# Substitutions in a minibinder against the transcriptional regulator MntR

Target, MntR from the Terrabacteria group: MSMPSAPEDNLPSRERFGGDTRVTHAMEDYLKAAYALEQEGGPVTTLRLAEALGLSGPSVTNMIKRLDDLKLVVHNPYHGISLTASGRGVALEVIRHHRLLELYLARALGFEWDEVHQEAERLEHHVSEELERRMERALDYPEFDPHGDPIPTRAGTIPSVEDVALPDLEIGVTATISRVSDRDAEKLRYMSTHELRPGTSLTVRERLPYDGPIRIRINDDEQLVPLAIACLVRVQEEEASKVS

Starting design, a 94-residue minibinder: MSEEELEERERHRRAMEELNERSEELVELARRTTDLSEVAEEIQRIARFAKENKLKSSWIANLPYKLEDGKTYNLQATIHRDGTFKIKLTEESQ

Predicted structure:
């Protein structure tokens, strides 16, 4: 359903940027997916984008051409698709709405870890600047969402934390989980029920050979984490206080 | 909630509101000027703010930025908690 246009001459310039009618909700989904794939590394190909969005190759190719025409992406024959600074800005605005919504849905409305992503997906395109500001204030200006992902500021600046994937942590090292991937609800539920959540401290005990599981200790309990799950967990090495 | 916890929440709120405002001013400045030194001075002020207010994270901004040559670059500013910063300019592909 489309809404009638309203005069926006008195609105802050930030709201005008978010109200660009040439950028559709579908385009926002594409830009958000492209951003996520850039953060995962490797070329952002039409195939990867189609898989992430659940769409056909021809549909993705057609949309990429439109995004290129709008200067939101660049299609490079050797490197796939990359976001322009403008395209990244659009993606980050939608990501900001998504991550604030996830945190609000979880904290204020009691949504479960595996429920928040889908609900935020439904709502993220419709968050007004005023709702965004009120959610952020109500949440005490969070820097990270429930899964540990950074929440961009209104200007698109991003908090960063140096972290590594759990499989890359050295044996015997104690680390705190900084973030977990939220793209697979079943794996999220596994991680939730096995204490693999942001803020949890763990120690790597053993890496089993041949891409085997990783043995970790949380408190006094040990568990084996399948490699596929461990790859979804990022950690920051703890530096024990050396206060004399 | 303890009195110390309430004070910390309020300090965090004020610091984040200020960071938001400074970030918005940086974006607007980057749109108005081709003078990189002017942009760098604002980034430096934000970095000093981050150190003085003991922000917990480093911050990364990526801004479209036009130099006097008429070309648009990606200006990446990394703002570290210790009051230092880095600026990189990379020409956008194409």
């Amino acid at each position: 359903m489309s809404m009638p246009s309203a005069p926006e001459d008195n609105l802050p310039s930030r709201e005008r940027f978010g109200g660009d009618t040439r950028v559709t909700h579908a385009m926002e989904d594409y830009l958000k997916a492209a951003y996520a794939l850039e953060q995962e590394g490797g070329p952002v190909t039409t195939l990867r984008l189609a898989e992430a969005l659940g769409l056909s190759g021809p549909s993705v190719t057609n949309m990429i051409k439109r995004l290129d025409d709008l200067k939101l992406v660049v299609h490079n024959p050797y490197h796939g698709i990359s976001l322009t600074a403008s395209g990244r800005g659009v993606a980050l605005e939608v990501i900001r709405h998504h991550r604030l919504l996830e945190l609000y849905l979880a904290r204020a409305l009691g949504f479960e870890w595996d429920e928040v992503h889908q609900e935020a997906e439904r709502l993220e395109h419709h968050v007004s600047e005023e709702l965004e500001r009120r959610m952020e204030r109500a949440l005490d200006y969070p820097e990270f969402d429930p899964h540990g992902d950074p929440i961009p500021t209104r200007a698109g600046t991003i908090p960063s934390v140096e972290d590594v994937a759990l499989p890359d942590l050295e044996i015997g090292v104690t680390a705190t989980i900084s973030r977990v991937s939220d793209r697979d609800a079943e794996k999220l539920r596994y991680m939730s029920t096995h204490e693999l959540r942001p803020g949890t401290s763990l120690t790597v005990r053993e890496r089993l050979p041949y891409d085997g599981p990783i043995r970790i200790r949380i408190n006094d309990d040990e568990q084996l984490v399948p490699l596929a799950i461990a790859c979804l967990v990022r950690v920051q090495e703890e530096e024990a206080s050396k206060v004399s | 909630m303890s009195e110390e916890e309430l004070e910390e929440r309020e300090r965090h709120r004020r610091a984040m509101e200020e960071l938001n405002e400074r970030s918005e001013e940086l974006v607007e400045l980057a749109r108005r000027t081709t003078d990189l030194s002017e942009v760098a001075e604002e980034i430096q002020r934000i970095a000093r703010f981050a150190k003085e207010n003991k922000l917990k994270s480093s911050w990364i901004a990526n801004l479209p930025y036009k130099l006097e040559d008429g070309k648009t670059y990606n200006l990446q500013a990394t703002i570290h908690r210790d009051g230092t910063f880095k600026i990189k300019l990379t020409e956008e592909s194409q």

The site on MntR consists mainly of a long loop region running from Asp140 to Ser160, with a smaller patch around Ala85. The binder's first helix lies against target Asp140, Tyr141, Glu143 and Arg154, while its first strand and the preceding loop run alongside target Thr157 to Ser160. Every structure and outcome here is computed, and none comes from a binding measurement. Each mutant is compared with the working design, the best so far, which is initially the starting sequence.

## Pro64→Phe

Binder Pro64, in the first strand, rests against target Ala85. Replacing it with Phe leaves predicted affinity essentially unchanged. The ring touches the same alanine and finds no other steady partner, so the extra bulk appears to add little.

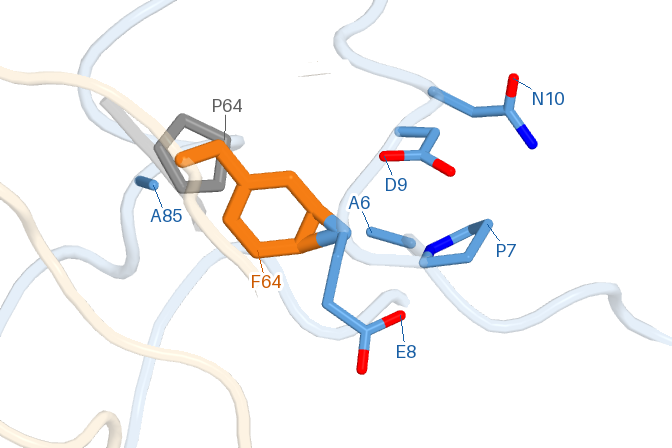
Pro64→Phe with target Ala85 and Ala6 to Asn10, showing the old side chain in gray, the new one in orange and target residues in blue. Each close-up shows one of several predicted models, with close polar atoms joined by dashes; the text counts only contacts that most of the models share.

## Arg9→Tyr

Arg9, in the binder's first helix, forms a salt bridge with target Asp140. Tyr here is predicted to weaken binding greatly. The mutant has no reliably modelled placement, so its contacts cannot be read, although loss of the charge pair is a plausible contributor.

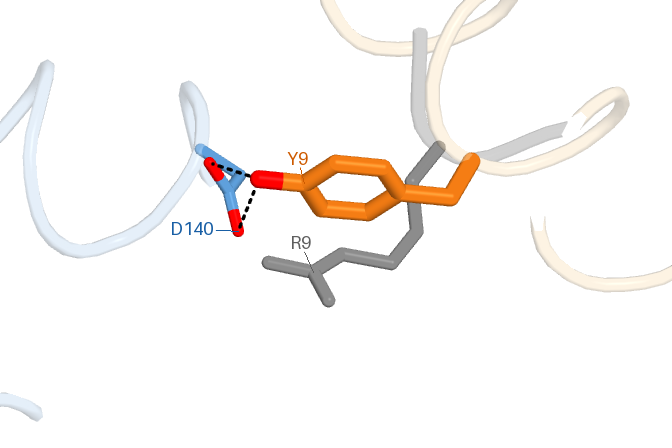
Arg9→Tyr beside target Asp140.

## Ser57→Gln

Binder loop residue Ser57 hydrogen-bonds to target Glu143 and touches Pro159. With Gln, predicted affinity is about the same. The longer side chain gives up the hydrogen bond, keeps Pro159 and reaches target Phe144, while binder Asn20 gains contact with target Thr153. These changes may offset one another.

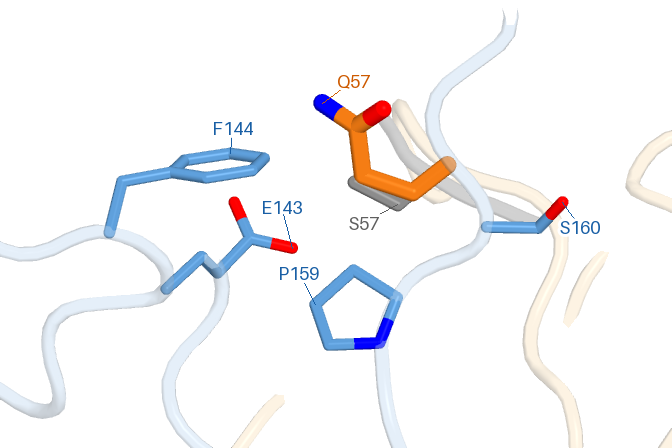
Ser57→Gln with target Glu143, Phe144, Pro159 and Ser160.

## Asn20→Gln

Asn20, in the binder's first helix, lies against target Arg154. Lengthening it to Gln has little predicted effect on binding. Gln20 hydrogen-bonds to target Glu136 and the Arg154 backbone and touches Thr153. However, binder Glu17 loses its hydrogen bond to target Tyr141, which may cancel the gain.

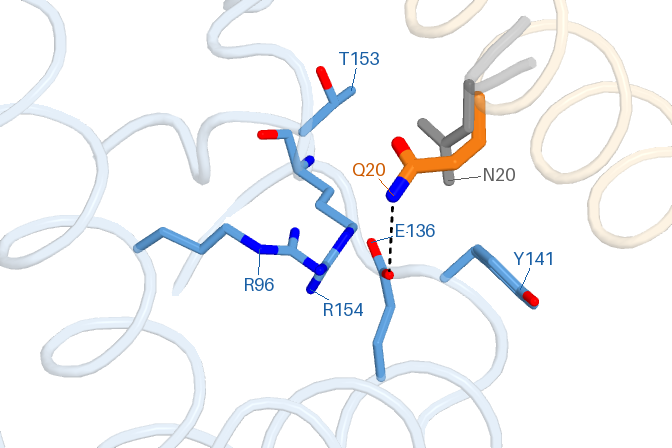
Asn20→Gln with target Arg96, Glu136, Tyr141, Thr153 and Arg154.

## Arg9→Lys

This substitution places Lys where binder Arg9 pairs with target Asp140. The predicted stability of the complex holds steady. Lys9 lies against the aspartate and preserves the salt bridge, suggesting that the positive charge matters more than the group carrying it.

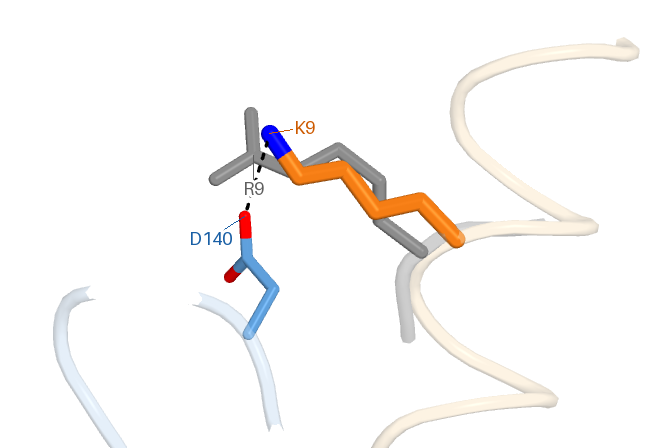
Arg9→Lys beside target Asp140.

## Arg13→Tyr

One helical turn further on, binder Arg13 also forms a salt bridge with target Asp140 and leans against Tyr141. Its replacement by Tyr is predicted to destabilize the complex. The ring retains the Tyr141 contact, but a neutral side chain cannot supply the charge pair, which probably explains the loss.

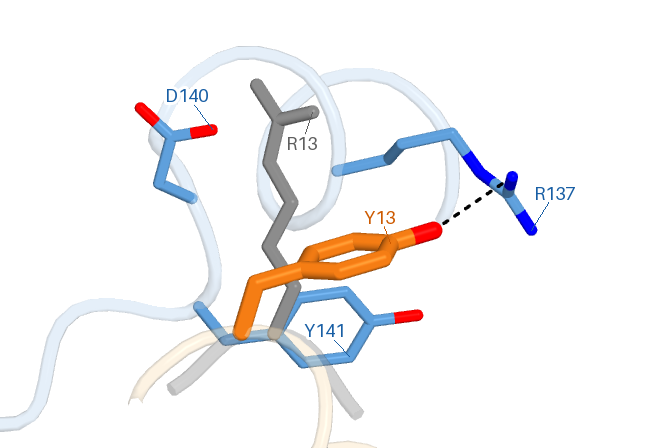
Arg13→Tyr with target Arg137, Asp140 and Tyr141.

## Glu17→Ala

Glu17, in the same binder helix, touches and hydrogen-bonds to target Tyr141. Shortening it to Ala makes no appreciable difference to predicted affinity. Ala17 still touches the tyrosine, and the missing hydrogen bond seems to contribute little, perhaps because water can replace it.

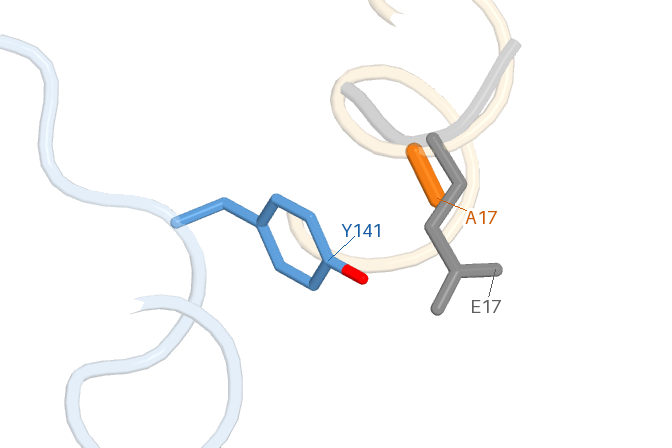
Glu17→Ala beside target Tyr141.

## Trp59→Tyr

Trp59, in the binder's first strand, sits among target Glu143, Thr153, Thr157, Ile158 and Pro159. Tyr at this position is predicted to strengthen binding, and the mutant becomes the working design. The smaller ring stays in contact with the threonines, Ile158 and Pro159, and now hydrogen-bonds to Glu143. Tyrosine probably suits this partly polar pocket because it combines an aromatic surface with a hydroxyl that can donate to the carboxylate.

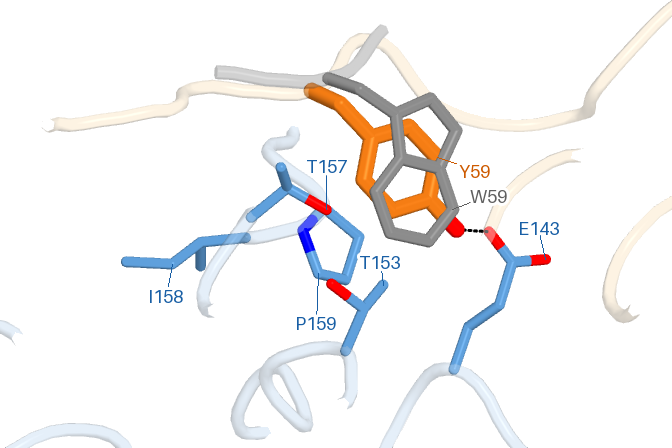
Trp59→Tyr with target Glu143, Thr153, Thr157, Ile158 and Pro159.

## Glu92→Gln

Glu92, in a loop near the binder's C-terminus, touches target Thr84 and Ala85 and hydrogen-bonds to the Ala85 backbone. Predicted affinity is similar with Gln. The new residue makes no lasting target contact, and binder Ala61 loses touch with target Thr157. The outcome suggests that this edge of the interface carries little weight.

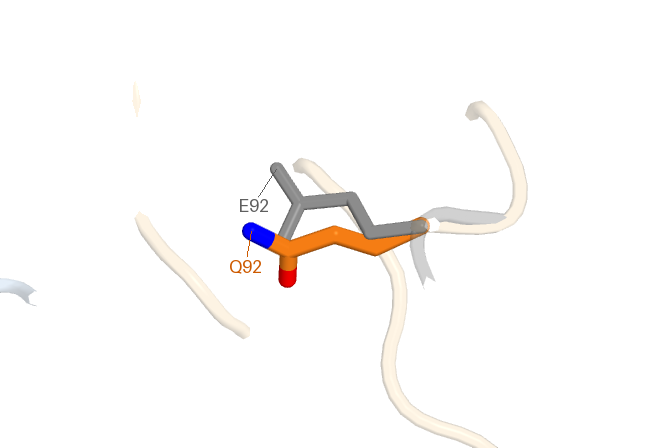
Glu92→Gln, with the old binder overlaid on the new pose and no target residue near enough to draw.

## Arg9→Phe

Phe replaces binder Arg9, the salt-bridge partner of target Asp140. Predicted affinity is lower. The ring touches Asp140 without complementing its charge, and binder Arg13 now lies near the similarly charged target Arg137. Together with the Tyr and Lys mutants, this points to a preference for positive charge at position 9.

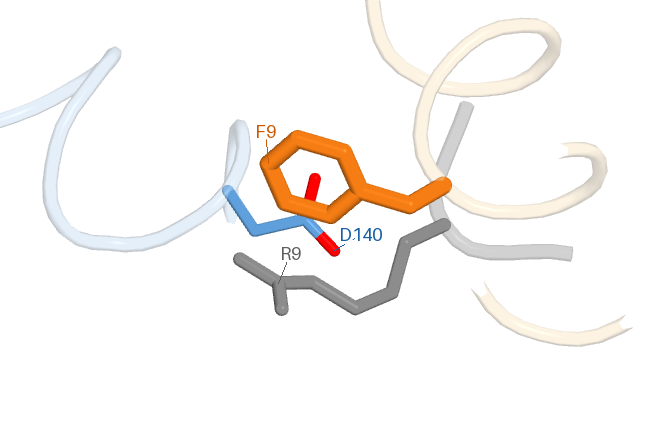
Arg9→Phe beside target Asp140.

## Glu17→Tyr

Here binder Glu17, which hydrogen-bonds to target Tyr141, becomes Tyr. The substitution is predicted neither to strengthen nor to weaken binding appreciably. Tyr17 only grazes Tyr141, and binder Tyr59 loses contact with target Thr153. As with Ala, the glutamate appears dispensable in this background.

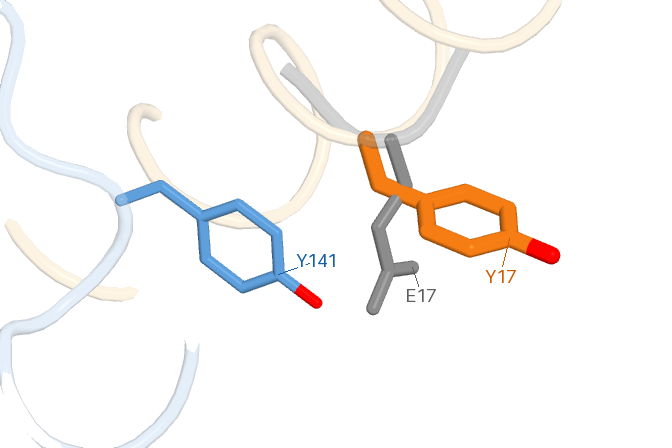
Glu17→Tyr beside target Tyr141.

## Ser23→Thr

Ser23, in the binder's first helix, makes only marginal contact with target Ala155 and Thr157. Thr is predicted to stabilize the complex, and it joins Tyr59 in the working design. Thr23 settles against target Thr157, its added methyl group probably filling a small gap.

Elsewhere, binder Glu17 gains a salt bridge with target Arg137, and binder Glu24 comes to rest against target Arg154. These gains may also help, despite binder Arg13 approaching the positive charge of Arg137.

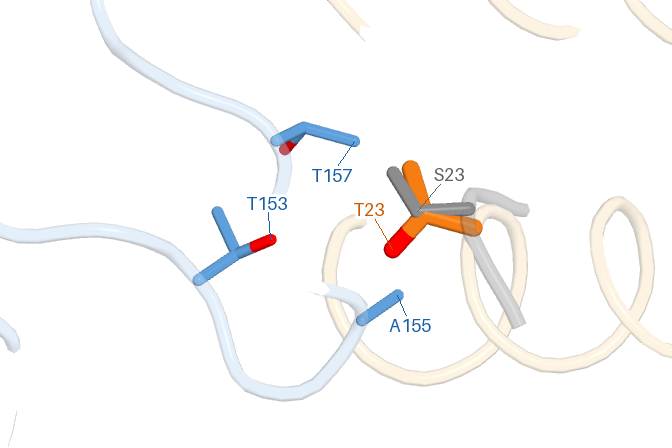
Ser23→Thr with target Thr153, Ala155 and Thr157.

## Ser57→Asn

Asn replaces binder Ser57, which hydrogen-bonds to target Glu143 and touches Pro159. Predicted binding stays roughly level. Asn57 keeps both interactions and adds target Phe144. Binder Met16 gains contact with target Glu143, and binder Glu17 switches its salt bridge from target Arg137 to Arg154. Position 57 seems to tolerate neutral polar side chains of different lengths.

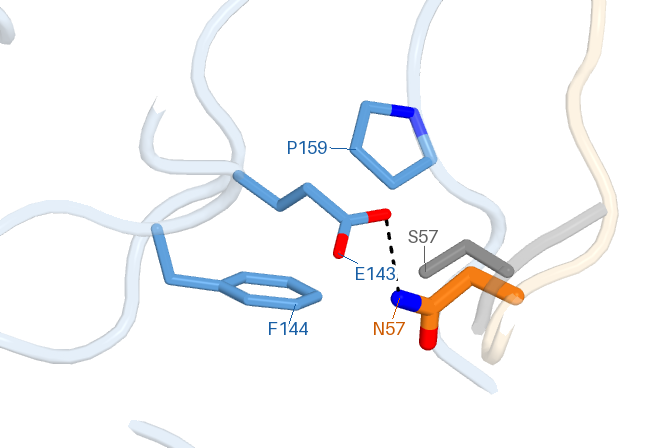
Ser57→Asn with target Glu143, Phe144 and Pro159.

## Ala61→Val

Ala61, in the binder's first strand, lies against target Thr157. Enlarging it to Val is predicted to weaken binding. Val61 still touches Thr157, but binder Asn20 loses the hydrogen bonds it makes in the working design to target Glu136 and the Arg154 backbone. Binder Glu24 also no longer rests against Arg154. The branched side chain may be too bulky here, disturbing the fit of the helix.

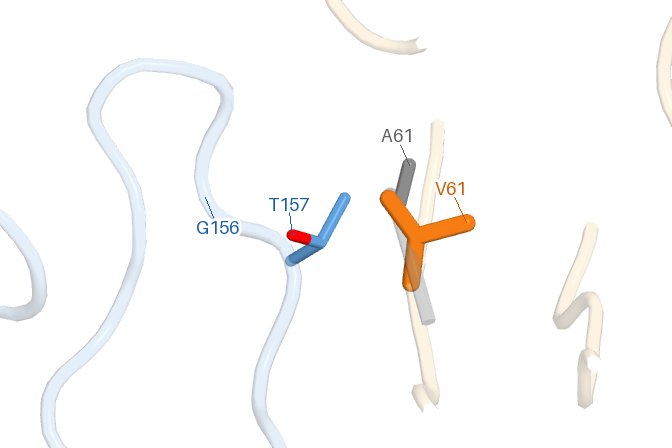
Ala61→Val with target Gly156 and Thr157.

## Arg13→Phe

Binder Arg13 pairs with target Asp140, touches Tyr141 and now sits close to Arg137. Substituting Phe lowers predicted affinity. Only the Tyr141 contact remains, as with Tyr at this position. The salt bridge apparently outweighs any relief from removing the repulsion with Arg137.

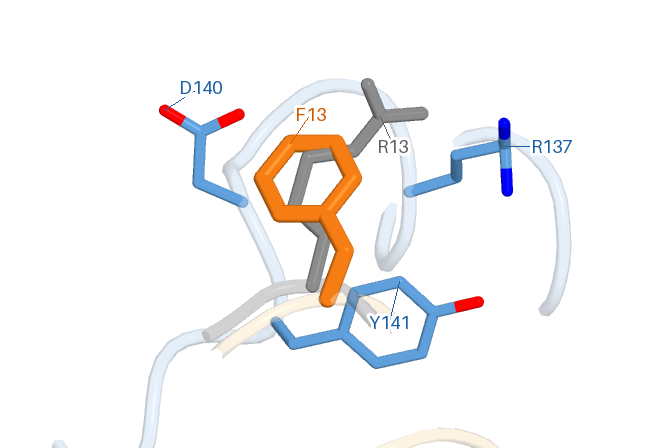
Arg13→Phe with target Arg137, Asp140 and Tyr141.

## Ser58→Leu

Ser58, in the loop before the binder's first strand, forms a main-chain hydrogen bond with the backbone of target Ser160. Leu is predicted to destabilize the complex severely. The binder shifts, leaving Leu58 only brushing target Ile158, Pro159 and Ser160.

Binder Ser57 takes over the backbone bond to Ser160, binder Tyr59 pairs with the Ile158 backbone, and binder Lys56 reaches target Phe144. In the helix, Asn20 loses its hydrogen bonds and Glu24 its close fit against target Arg154. The larger side chain probably cannot be accommodated in the original strand register.

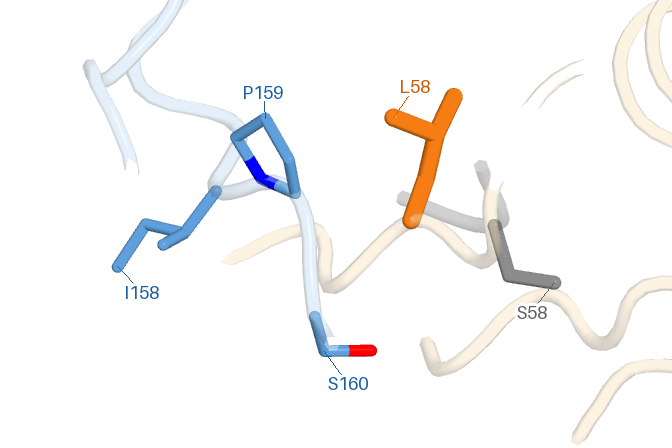
Ser58→Leu with target Ile158, Pro159 and Ser160.

## Tyr59→Phe

Binder Tyr59 hydrogen-bonds to target Glu143 and touches Thr153, Thr157, Ile158 and Pro159. With Phe, which lacks only the hydroxyl, predicted affinity is lower. The Glu143 bond and Ile158 contact disappear, as do the hydrogen bonds from binder Asn20 to target Glu136 and Arg154. This supports the inference that the hydroxyl gives Tyr its advantage over both Phe and Trp.

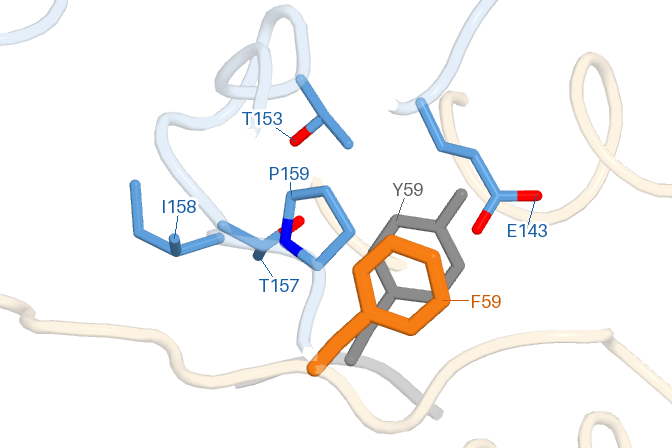
Tyr59→Phe with target Glu143, Thr153, Thr157, Ile158 and Pro159.

## The final design

The best design overall carries Trp59→Tyr and Ser23→Thr. Its predicted affinity is much higher than that of the starting design, and its interface is modelled with confidence.

Final sequence: MSEEELEERERHRRAMEELNERTEELVELARRTTDLSEVAEEIQRIARFAKENKLKSSYIANLPYKLEDGKTYNLQATIHRDGTFKIKLTEESQ

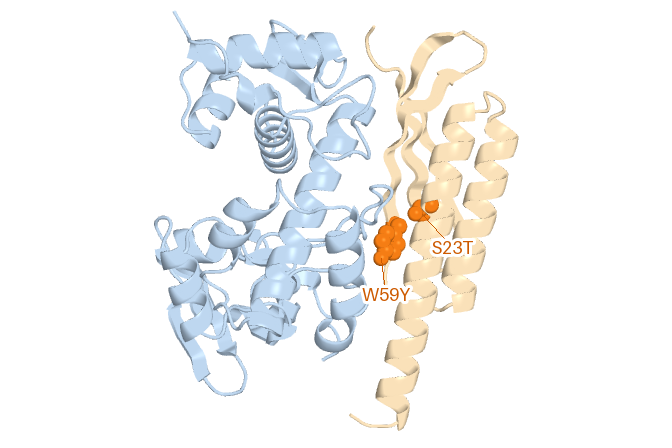
The final complex, with the target in pale blue, the binder in pale orange and the side chains that differ from the start as orange spheres.

## What MntR wants from a binder

The predictions favor positive charge at binder positions 9 and 13, facing target Asp140. Arg or Lys serves at 9 and Arg at 13, while aromatic replacements are disfavored at both. Position 59 does best with Tyr, whose ring fits the pocket formed by target Thr153 and Thr157 to Pro159 and whose hydroxyl reaches Glu143. At position 23, Thr is preferred to Ser against target Thr157.

The models also favor keeping Ser58 and Ala61 small. They flank binder Ile60, which joins Ser58 in pairing with the target backbone, and added bulk at either position is best avoided. Binder positions 17, 20, 57, 64 and 92 accept the substitutions tried with little predicted change, even when individual contacts are gained or lost.